# Tuning an antibody Fv against bacterial cytidylate kinase

The target is a bacterial cytidylate kinase, possibly a single domain of it: MSTNTIITIERQYGSGGHLIGEKLAESLGIPFYDSELIKVAAKESGICEEIFESFDEKPTTSFLYSLVMDPYSLGYNSNSFDLPLNHKVFLAAFDTIKELASKGPCVFVGRCADYALEDFDNCISVYVHAPFEDRIKRIENEYGIPNGKSKEMLMKKDKQRSSYYNYYSSNKWGDAKSYDLCLNSSYLGIDGSVDLIKKVIAMKESEK

The starting antibody Fv has these heavy and light chains: VH: EVTLKESGPALVKPTQTLTLTCTFSGFSFRLALSYIGWIRQPPGKALEWLANIYSRRLKFYNPSLKNRLTISKDTSKNQVVLTMTNMDPVDTATYYCARVRRDSFDVWGQGTMVTVSS VL: DIQMTQSPSSLSASVGDRVTITCLASEDIYKFLAWYQQKPGKAPKLLIYAASKLQSGVPSRFSGSGSGTDYTLTISSLQPEDFATYYCQQSFPFPLTFGGGTKVEIK

Backbone model:
């Protein structure tokens, strides 16, 4: 039986949240969107045509475009988020997430998708975390990060995600009160976490 | 096809709070996908942007109005509400709500004239 | 804040004339510019978005051009129904700002 629920996943770096999202989408037979796929969808759909036309033609635009369209790579202070171009890129991602969600149930990872979809009544927001050592192992074994840089990279990525989420959403990244469901991916493993989320979806859909 | 309509008082006394409602018709349950702005026009003068709302909490206001504005969205009623405090005779204007698309106002309500006088 | 300077403030022209209205932004607005038509007693109507893109249902005699700070609305062959006031509006940074308007009168 198909689902009509949209799932958003926010996660600690190295927690396996992206993999949980991919497997969940595959198991439910619904589309999966991460930051790169949202960017591709925005470009292909023409939703954000003005931004791409205005900035893609200049030599520095490719670098600026990557920096602005990847909100987790923005600086560590709020001043980098206040630039007019950053507002345009945020609204473009916001609009793209809403457009994709309007086509039917799907899974989003990152990009403040829970905030973009706050007006939807069929969305479940999930936060995925894991113990520090488990995240380090995943980063080293699966992401190809050198052992000497794993801790630094983890802390940098979490800080970037936290700063972006807190600035735009008015919620607190990683706080239990910001989400419908928080789970430790190491407690049940990746497949167990997917099964748990599917049970939550089934329970919420049966209330209707 | 989307139709917008402004409603609210035609006359407000100085210092009172103005509340205007923008109601949608011909627009399905898609207010969650829609972005709305408010614009005003004093008699015989140019248009002035007041506020845009993109979601329940994502909002932008004209800073020249010194935090006198509050905008809110109620998707269950297909309504957007603008509140403007401490009204003054210089705030006499026609007030419009409009849909935001492609960074432009592509559908406008007919407007409602608000006069501020004793 | 971006100041939008619109010129001329008014003009008179005959049916069939080519009419040009200019809008000057105080800073680069990267083609985030719209043009509106407003007839007396009516709400504004969107003509052009993104500086040059024609809104659906708008006659092809209307066109927009420009980049950077300099933008132009052109009516290639003025019609009697084009008597109106025209406004430009930038949407790159908040706050959104409008030009002062151009009143077009038919002789």
């Amino acid at each position: 039986m198909s689902t009509n629920t949209i799932i958003t996943i926010e996660r600690q770096y190295g927690s396996g949240g992206h993999l949980i999202g991919e497997k969940l989408a595959e198991s439910l037979g619904i589309p999966f969107y991460d930051s790169e796929l949202i960017k591709v969808a925005a470009k292909e759909s023409g939703i954000c045509e003005e931004i791409f036309e205005s900035f893609d033609e200049k030599p520095t635009t490719s670098f600026l475009y990557s920096l602005v369209m990847d909100p987790y790579s923005l600086g560590y202070n709020s001043n980098s988020f206040d630039l007019p171009l950053n507002h345009k890129v945020f609204l473009a991602a916001f609009d793209t997430i809403k457009e994709l969600a309007s086509k039917g149930p799907c899974v989003f990872v990152g990009r403040c998708a829970d905030y973009a979809l706050e007006d939807f009544d069929n969305c479940i927001s999930v936060y995925v975390h894991a113990p520090f050592e488990d995240r380090i192992k995943r980063i080293e074994n699966e992401y190809g990060i050198p052992n000497g840089k794993s801790k630094e990279m983890l802390m940098k990525k979490d800080k970037q995600r936290s700063s972006y989420y807190n600035y735009y959403s008015s919620n607190k990244w990683g706080d239990a009160k910001s989400y419908d469901l928080c789970l430790n991916s190491s407690y049940l493993g990746i497949d167990g976490s997917v099964d748990l989320i599917k049970k939550v979806i089934a329970m919420k859909e049966s209330e209707k | 096809e989307v139709t917008l309509k402004e409603s609210g008082p035609a006359l407000v006394k100085p210092t009172q709070t103005l509340t205007l409602t923008c109601t949608f018709s011909g627009f399905s349950f898609r207010l969650a996908l829609s972005y709305i702005g408010w614009i005003r026009q004093p008699p015989g003068k140019a248009l002035e942007w007041l506020a845009n709302i993109y979601s329940r909490r994502l909002k932008f206001y004209n800073p020249s109005l010194k935090n006198r504005l509050t905008i809110s969205k109620d998707t269950s009623k297909n309504q957007v509400v603008l509140t403007m405090t401490n009204m003054d005779p210089v705030d006499t204007a026609t007030y419009y709500c409009a849909r935001v698309r492609r960074d432009s106002f592509d559908v406008w309500g007919q407007g409602t004239m608000v006069t501020v006088s004793s | 804040d971006i100041q939008m300077t619109q010129s001329p403030s008014s003009l008179s022209a005959s049916v069939g004339d080519r009419v040009t209205i200019t809008c000057l932004a105080s800073e680069d607005i990267y083609k985030f510019l719209a043009w509106y038509q407003q007839k007396p007693g009516k709400a504004p109507k969107l003509l052009i978005y993104a500086a040059s893109k024609l809104q659906s249902g708008v006659p092809s005699r209307f066109s927009g051009s420009g980049s950077g700070t300099d933008y132009t609305l052109t009516i290639s062959s003025l019609q009697p129904e084009d008597f109106a006031t025209y406004y430009c509006q930038q949407s790159f940074p908040f706050p959104l700002t409008f030009g002062g308007g151009t009143k077009v009168e038919i002789k």

The site is largely helical. The heavy chain covers a hydrophobic patch formed by target F90, L91, F94 and Y115, the nearby D95 and K98, and an acidic loop carrying E118 and D119. The light chain meets target S54, F55 and P84, and both chains reach target K88. Numbering runs sequentially along each chain, without an antibody numbering scheme.

All structures and binding changes here are computational predictions, not experimental observations. Each round applies a pair of swaps to the incumbent, the best design so far.

## The acidic loop and its neighbours

Round 1 tries heavy R57K with light Y30E. Heavy R57 forms a salt bridge with target E118, lies against Y115, and hydrogen-bonds to N171 and the S169 backbone. Light Y30 rests on target S54 and F55.

The variant scores below the starting design, which stays. No reliable pose emerges, but lysine may be unable to reproduce arginine's spread of hydrogen bonds, and glutamate may suit an already acidic surface poorly.

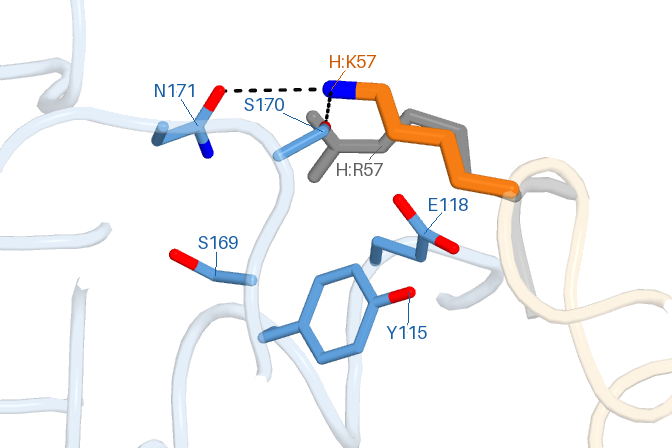
Heavy R57K near target Y115, E118 and N171, with the old side chain gray, the new one orange and target residues blue. The close-ups each come from a single predicted structure, whose polar contacts are dashed; the text follows the consensus of the predictions, so the two can differ.

Round 2 pairs heavy L33R with light F32W. The leucine touches target S102 and F120, while the phenylalanine sits against target I51 and K88.

Predicted affinity is lower, and the pair is dropped. The complex is too uncertain to read for contacts. Tryptophan could be too bulky here, though its effect cannot be separated from the arginine's.

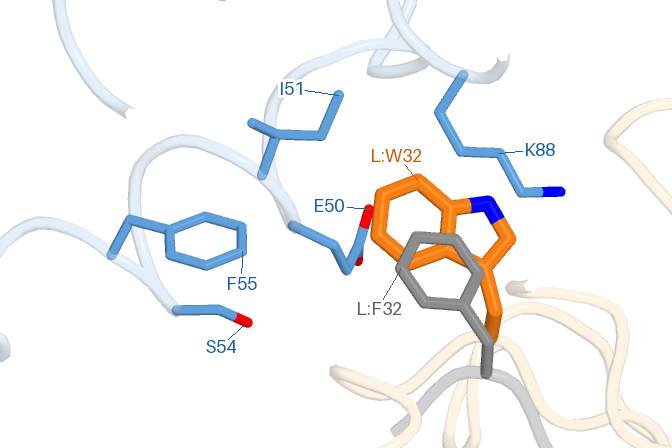
Light F32W among target E50, I51, S54, F55 and K88.

Round 3 makes heavy R56K/L58F in CDR-H2. Heavy R56 pairs with target E118, and heavy L58 nestles against target F90, F94 and Y115.

These swaps are predicted to diminish binding and are set aside. Without a trustworthy pose, one can only suggest that the rigid ring crowds the patch or that lysine holds the glutamate less well.

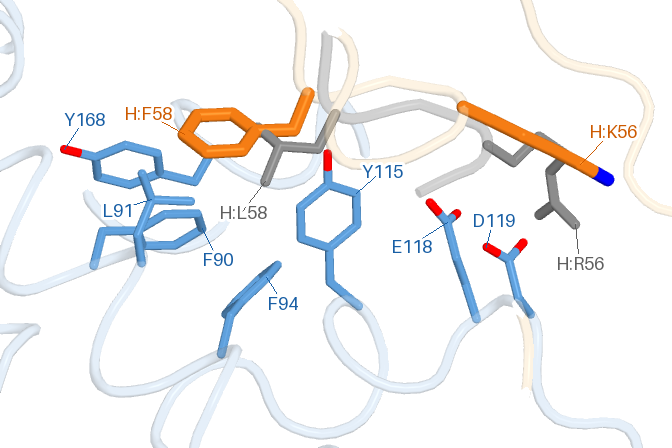
Heavy R56K/L58F beside target F90, F94, Y115 and E118.

## CDR-H1 and the helix around target D95

Round 4 introduces heavy L31A/L33K. Heavy L31 has no steady partner, and heavy L33 lies on target S102 and F120.

The variant is predicted to bind more tightly and becomes the incumbent. Heavy K33 forms salt bridges with target E50 and E99, touches I47, and bonds through its backbone to D95. The backbones of heavy A31 and F29 now hydrogen-bond to target K98, replacing the bond from heavy A32, while heavy F29 and R30 engage target D119. The loop seems to settle differently, so the gain may reflect its overall fit as well as the added charge.

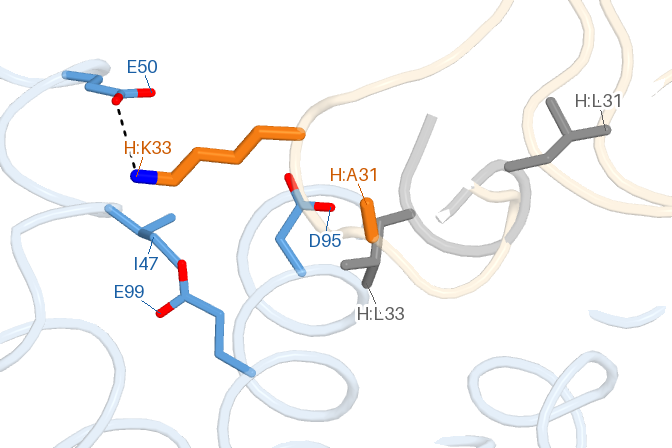
Heavy L31A/L33K with target I47, E50, D95 and E99, the old binder overlaid on the new pose.

Round 5 combines heavy Y35F with light S91D. The tyrosine contacts target F94 and hydrogen-bonds to D95, and the serine makes a backbone hydrogen bond to target K88.

This pair scores far below the incumbent and yields no dependable pose. Removing the hydroxyl probably costs the bond to target D95. Aspartate, despite the lysine nearby, may also be costly to bury.

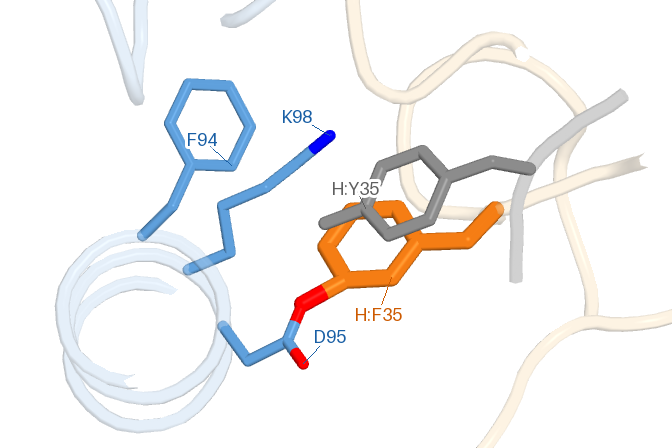
Heavy Y35F next to target F94, D95 and K98.

## The light-chain loops and CDR-H2

Round 6 tests light Y30Q/F92H. In the incumbent, light Y30 leans on target F55, and light F92 on target P84 and K88.

The swaps are predicted to be harmless but bring no gain, so the incumbent stays. Glutamine still touches target F55, and histidine keeps the phenylalanine's partners while hydrogen-bonding to the backbone of target P84 and L85. Elsewhere, heavy L58 loses target F90. The new polar bonds may only repay the cost of displacing water.

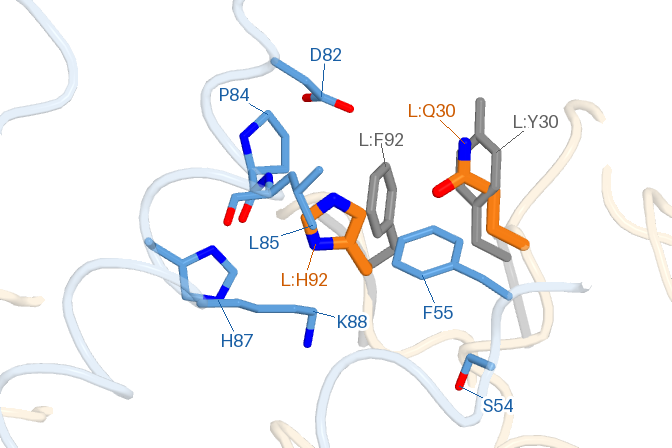
Light Y30Q/F92H with target F55, P84, L85 and K88.

Round 7 brings heavy S55A and light Y30S. Heavy S55 sits against target F94 and Y115 and hydrogen-bonds to the latter. Light Y30 covers target F55.

The variant is predicted to bind more weakly. Alanine keeps the packing but cannot make the hydrogen bond, and light S30 only grazes target S54 and F55. Either loss could account for the decline.

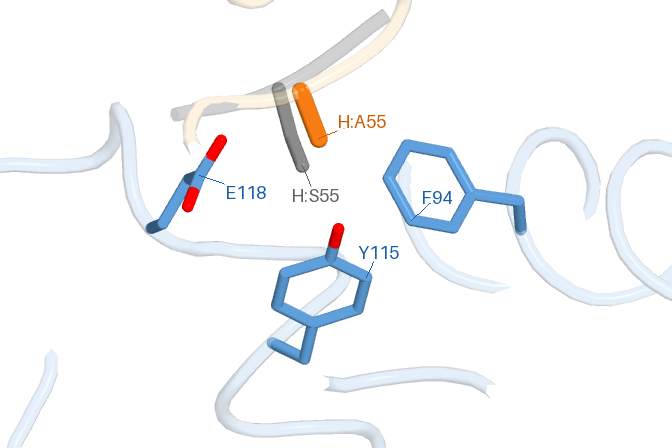
Heavy S55A beside target F94, Y115 and E118.

Round 8 changes two neighbours, light K31H/F32Y. Light K31 touches target S54 and forms a salt bridge with D56, while light F32 contacts target S54, F55 and K88.

Together they are predicted to be harmful. Histidine stays on target S54 without the salt bridge, and tyrosine no longer meets target F55. The missing charge is a plausible cause, though as in round 2, a larger ring at light 32 may contribute.

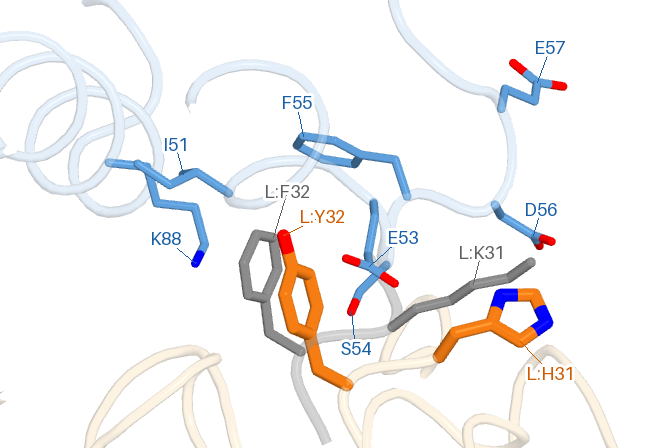
Light K31H/F32Y near target S54, F55, D56 and K88.

Round 9 joins heavy S55G to light F92L. The serine hydrogen-bonds to target Y115, and the phenylalanine spans target P84 and K88.

The result scores below the incumbent. Glycine makes only glancing contact, leucine retains just target P84, and heavy K33 loses its bridge to target E50. Both replacements probably leave space unfilled, and glycine may also loosen CDR-H2.

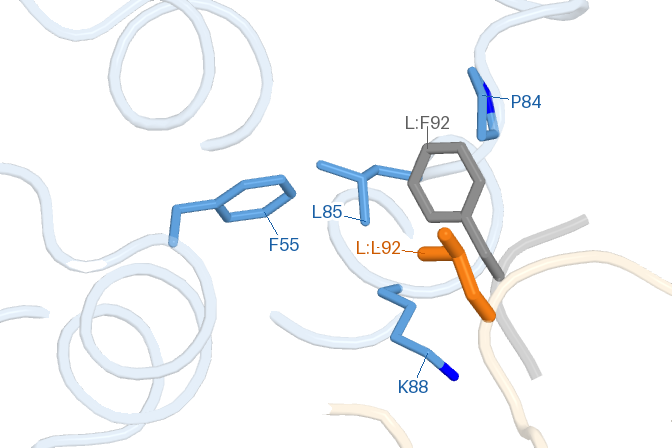
Light F92L among target F55, P84, L85 and K88.

## Around target K88, D56 and L91

Round 10 applies heavy D103W and light Y30L. The aspartate, in CDR-H3, forms a salt bridge with target K88, and the tyrosine rests on target F55.

Predicted affinity is much lower. Tryptophan lies against target E50, I51, K88 and L91, and leucine still reaches target F55. However, the bridge to target K88 is gone, as is the one from heavy K33 to target E50. The added packing seems a poor trade for these charge pairs.

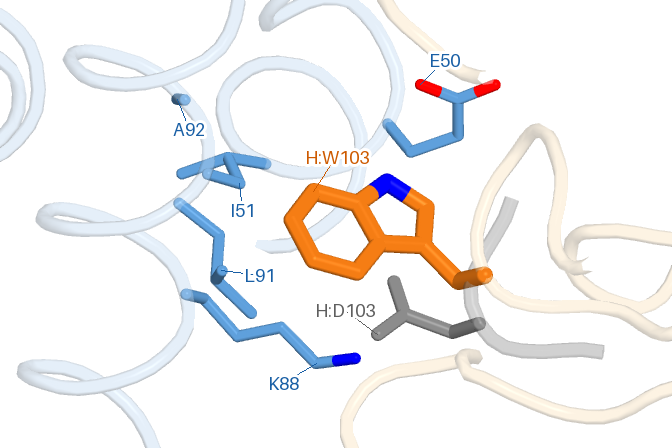
Heavy D103W with target E50, I51, K88 and L91.

Round 11 makes light K31N/P93V. Light K31 pairs with target D56, whereas light P93 only brushes target P84.

The variant falls far below the incumbent, with no credible pose to inspect. Asparagine cannot form the salt bridge, and proline may matter for shaping CDR-L3 even though it touches little.

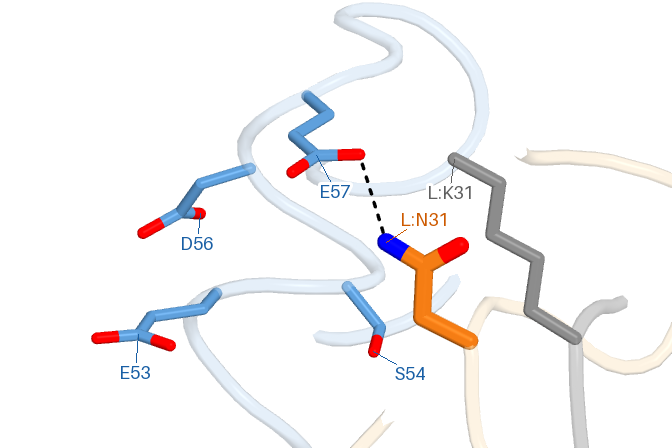
Light K31N beside target E53, S54, D56 and E57.

Round 12 couples heavy Y54H with light D28I. The tyrosine lies on target L91, and the aspartate has no lasting contact with the target.

Binding is predicted to diminish sharply, and the pose is unresolved. A smaller, more polar ring may cover the leucine poorly, while isoleucine could disturb CDR-L1 indirectly.

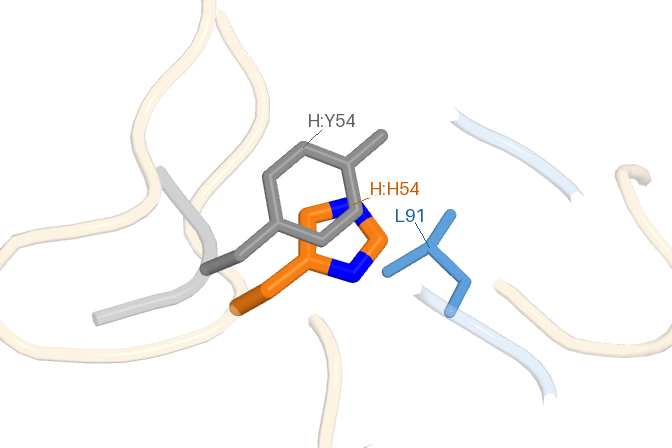
Heavy Y54H next to target L91.

## The heavy-chain loops and the charged rim

Round 13 tries heavy R30T/R56K. Heavy R30 contacts target D119 and F120, hydrogen-bonds to the D119 backbone and forms a salt bridge with D121. Heavy R56 bridges to target E118.

The pair is predicted to be harmful. Threonine keeps the packing without the polar links, and lysine retains only a backbone bond to target E118. Lost charge pairing is a likely reason. Heavy R56K also appears in round 3, but neither round isolates it.

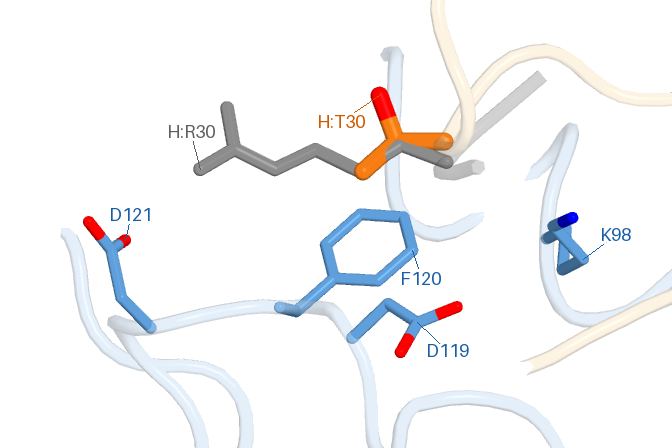
Heavy R30T near target K98, D119, F120 and D121.

Round 14 combines heavy A32E with light F92I. The alanine sits against target D95 and E99, and the phenylalanine against target P84 and K88.

This variant is predicted to bind far more weakly. Heavy E32 makes a backbone bond to target K98, but heavy F29 loses its hold on target K98 and D119, and heavy R30 its bond to target D119. Isoleucine touches only target L85. Repulsion from the two target carboxylates may push CDR-H1 out of place.

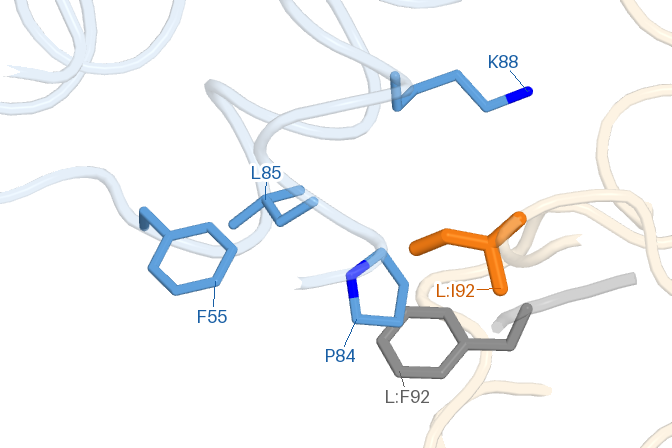
Light F92I with target F55, P84, L85 and K88.

Round 15 tests heavy K33R/R102S. Heavy K33 touches target I47 and D95 and bridges to E50 and E99, while heavy R102 hardly reaches target E50.

The swaps are predicted to boost binding, and this variant becomes the incumbent. Heavy R33 keeps the contacts with target I47 and D95 but shows neither salt bridge. Heavy S102 hydrogen-bonds to target E50, and heavy Y54, heavy D103 and light F94 all gain contact with target H87. The smaller residue may let the loops sit closer, although neither swap can be credited alone. Arginine at heavy 33 is evidently acceptable here, so round 2 may reflect its partner swap or the different loop context.

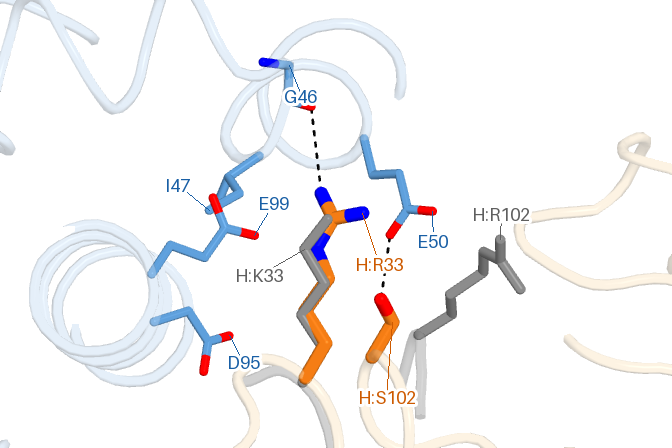
Heavy K33R/R102S beside target I47, E50, D95 and E99.

Round 16 makes heavy R30I/D103S. Heavy R30 now rests on target D119 and F120, and heavy D103 hydrogen-bonds to target H87 while pairing with K88.

The variant scores far below the incumbent. Isoleucine keeps only target F120, and serine scarcely meets target K88. Since both a large and a small replacement for heavy D103 accompany steep predicted losses, its charge probably matters.

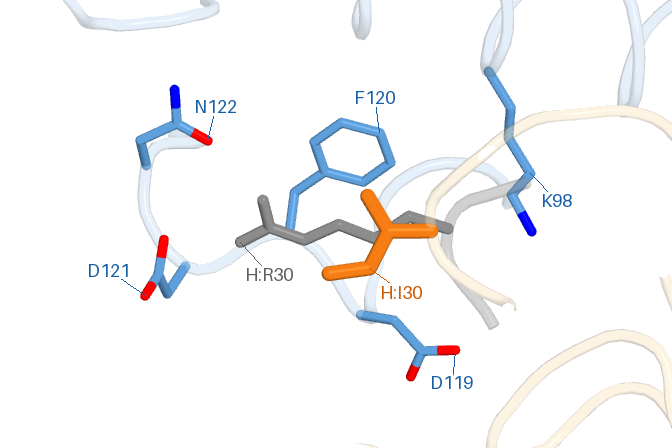
Heavy R30I near target K98, D119, F120 and D121.

## The whole interface

The best design comes from round 15 and carries heavy L31A/L33R/R102S with an unchanged light chain. It scores far above the start, and its interface is modelled with moderate confidence.

Its sequences are: VH: EVTLKESGPALVKPTQTLTLTCTFSGFSFRAARSYIGWIRQPPGKALEWLANIYSRRLKFYNPSLKNRLTISKDTSKNQVVLTMTNMDPVDTATYYCARVRSDSFDVWGQGTMVTVSS VL: DIQMTQSPSSLSASVGDRVTITCLASEDIYKFLAWYQQKPGKAPKLLIYAASKLQSGVPSRFSGSGSGTDYTLTISSLQPEDFATYYCQQSFPFPLTFGGGTKVEIK

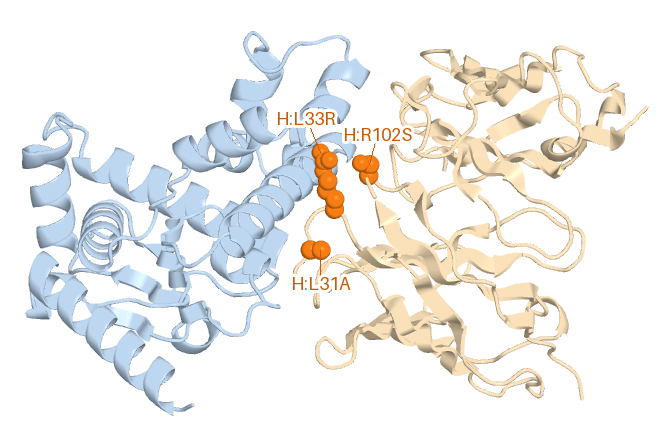
The final complex, with the target pale blue, the binder pale orange and side chains that differ from the start as orange spheres.

Because swaps come in pairs, preferences at single positions remain inferences. In CDR-H1, the predictions favor small residues at heavy 31 and 32, with the loop backbone bonding to target K98, and a long basic side chain at heavy 33. They also favor arginine at heavy 30 against the acidic loop and tyrosine at heavy 35 for target D95.

In CDR-H2, they favor tyrosine at 54 and leucine at 58 on the hydrophobic patch, serine at 55 for target Y115, and arginines at 56 and 57 for target E118 and N171. CDR-H3 does best with serine at 102 facing target E50 and aspartate at 103 facing target H87 and K88. On the light chain, lysine at 31, phenylalanine at 32 and proline at 93 are preferred, while glutamine at 30 and histidine at 92 are tolerated together.

The predictions argue against acid beside target D95 and E99, aliphatic replacements for the ring at light 92, loss of the hydroxyls at heavy 35 and 55, and giving up the salt bridge to target K88, even for more packing.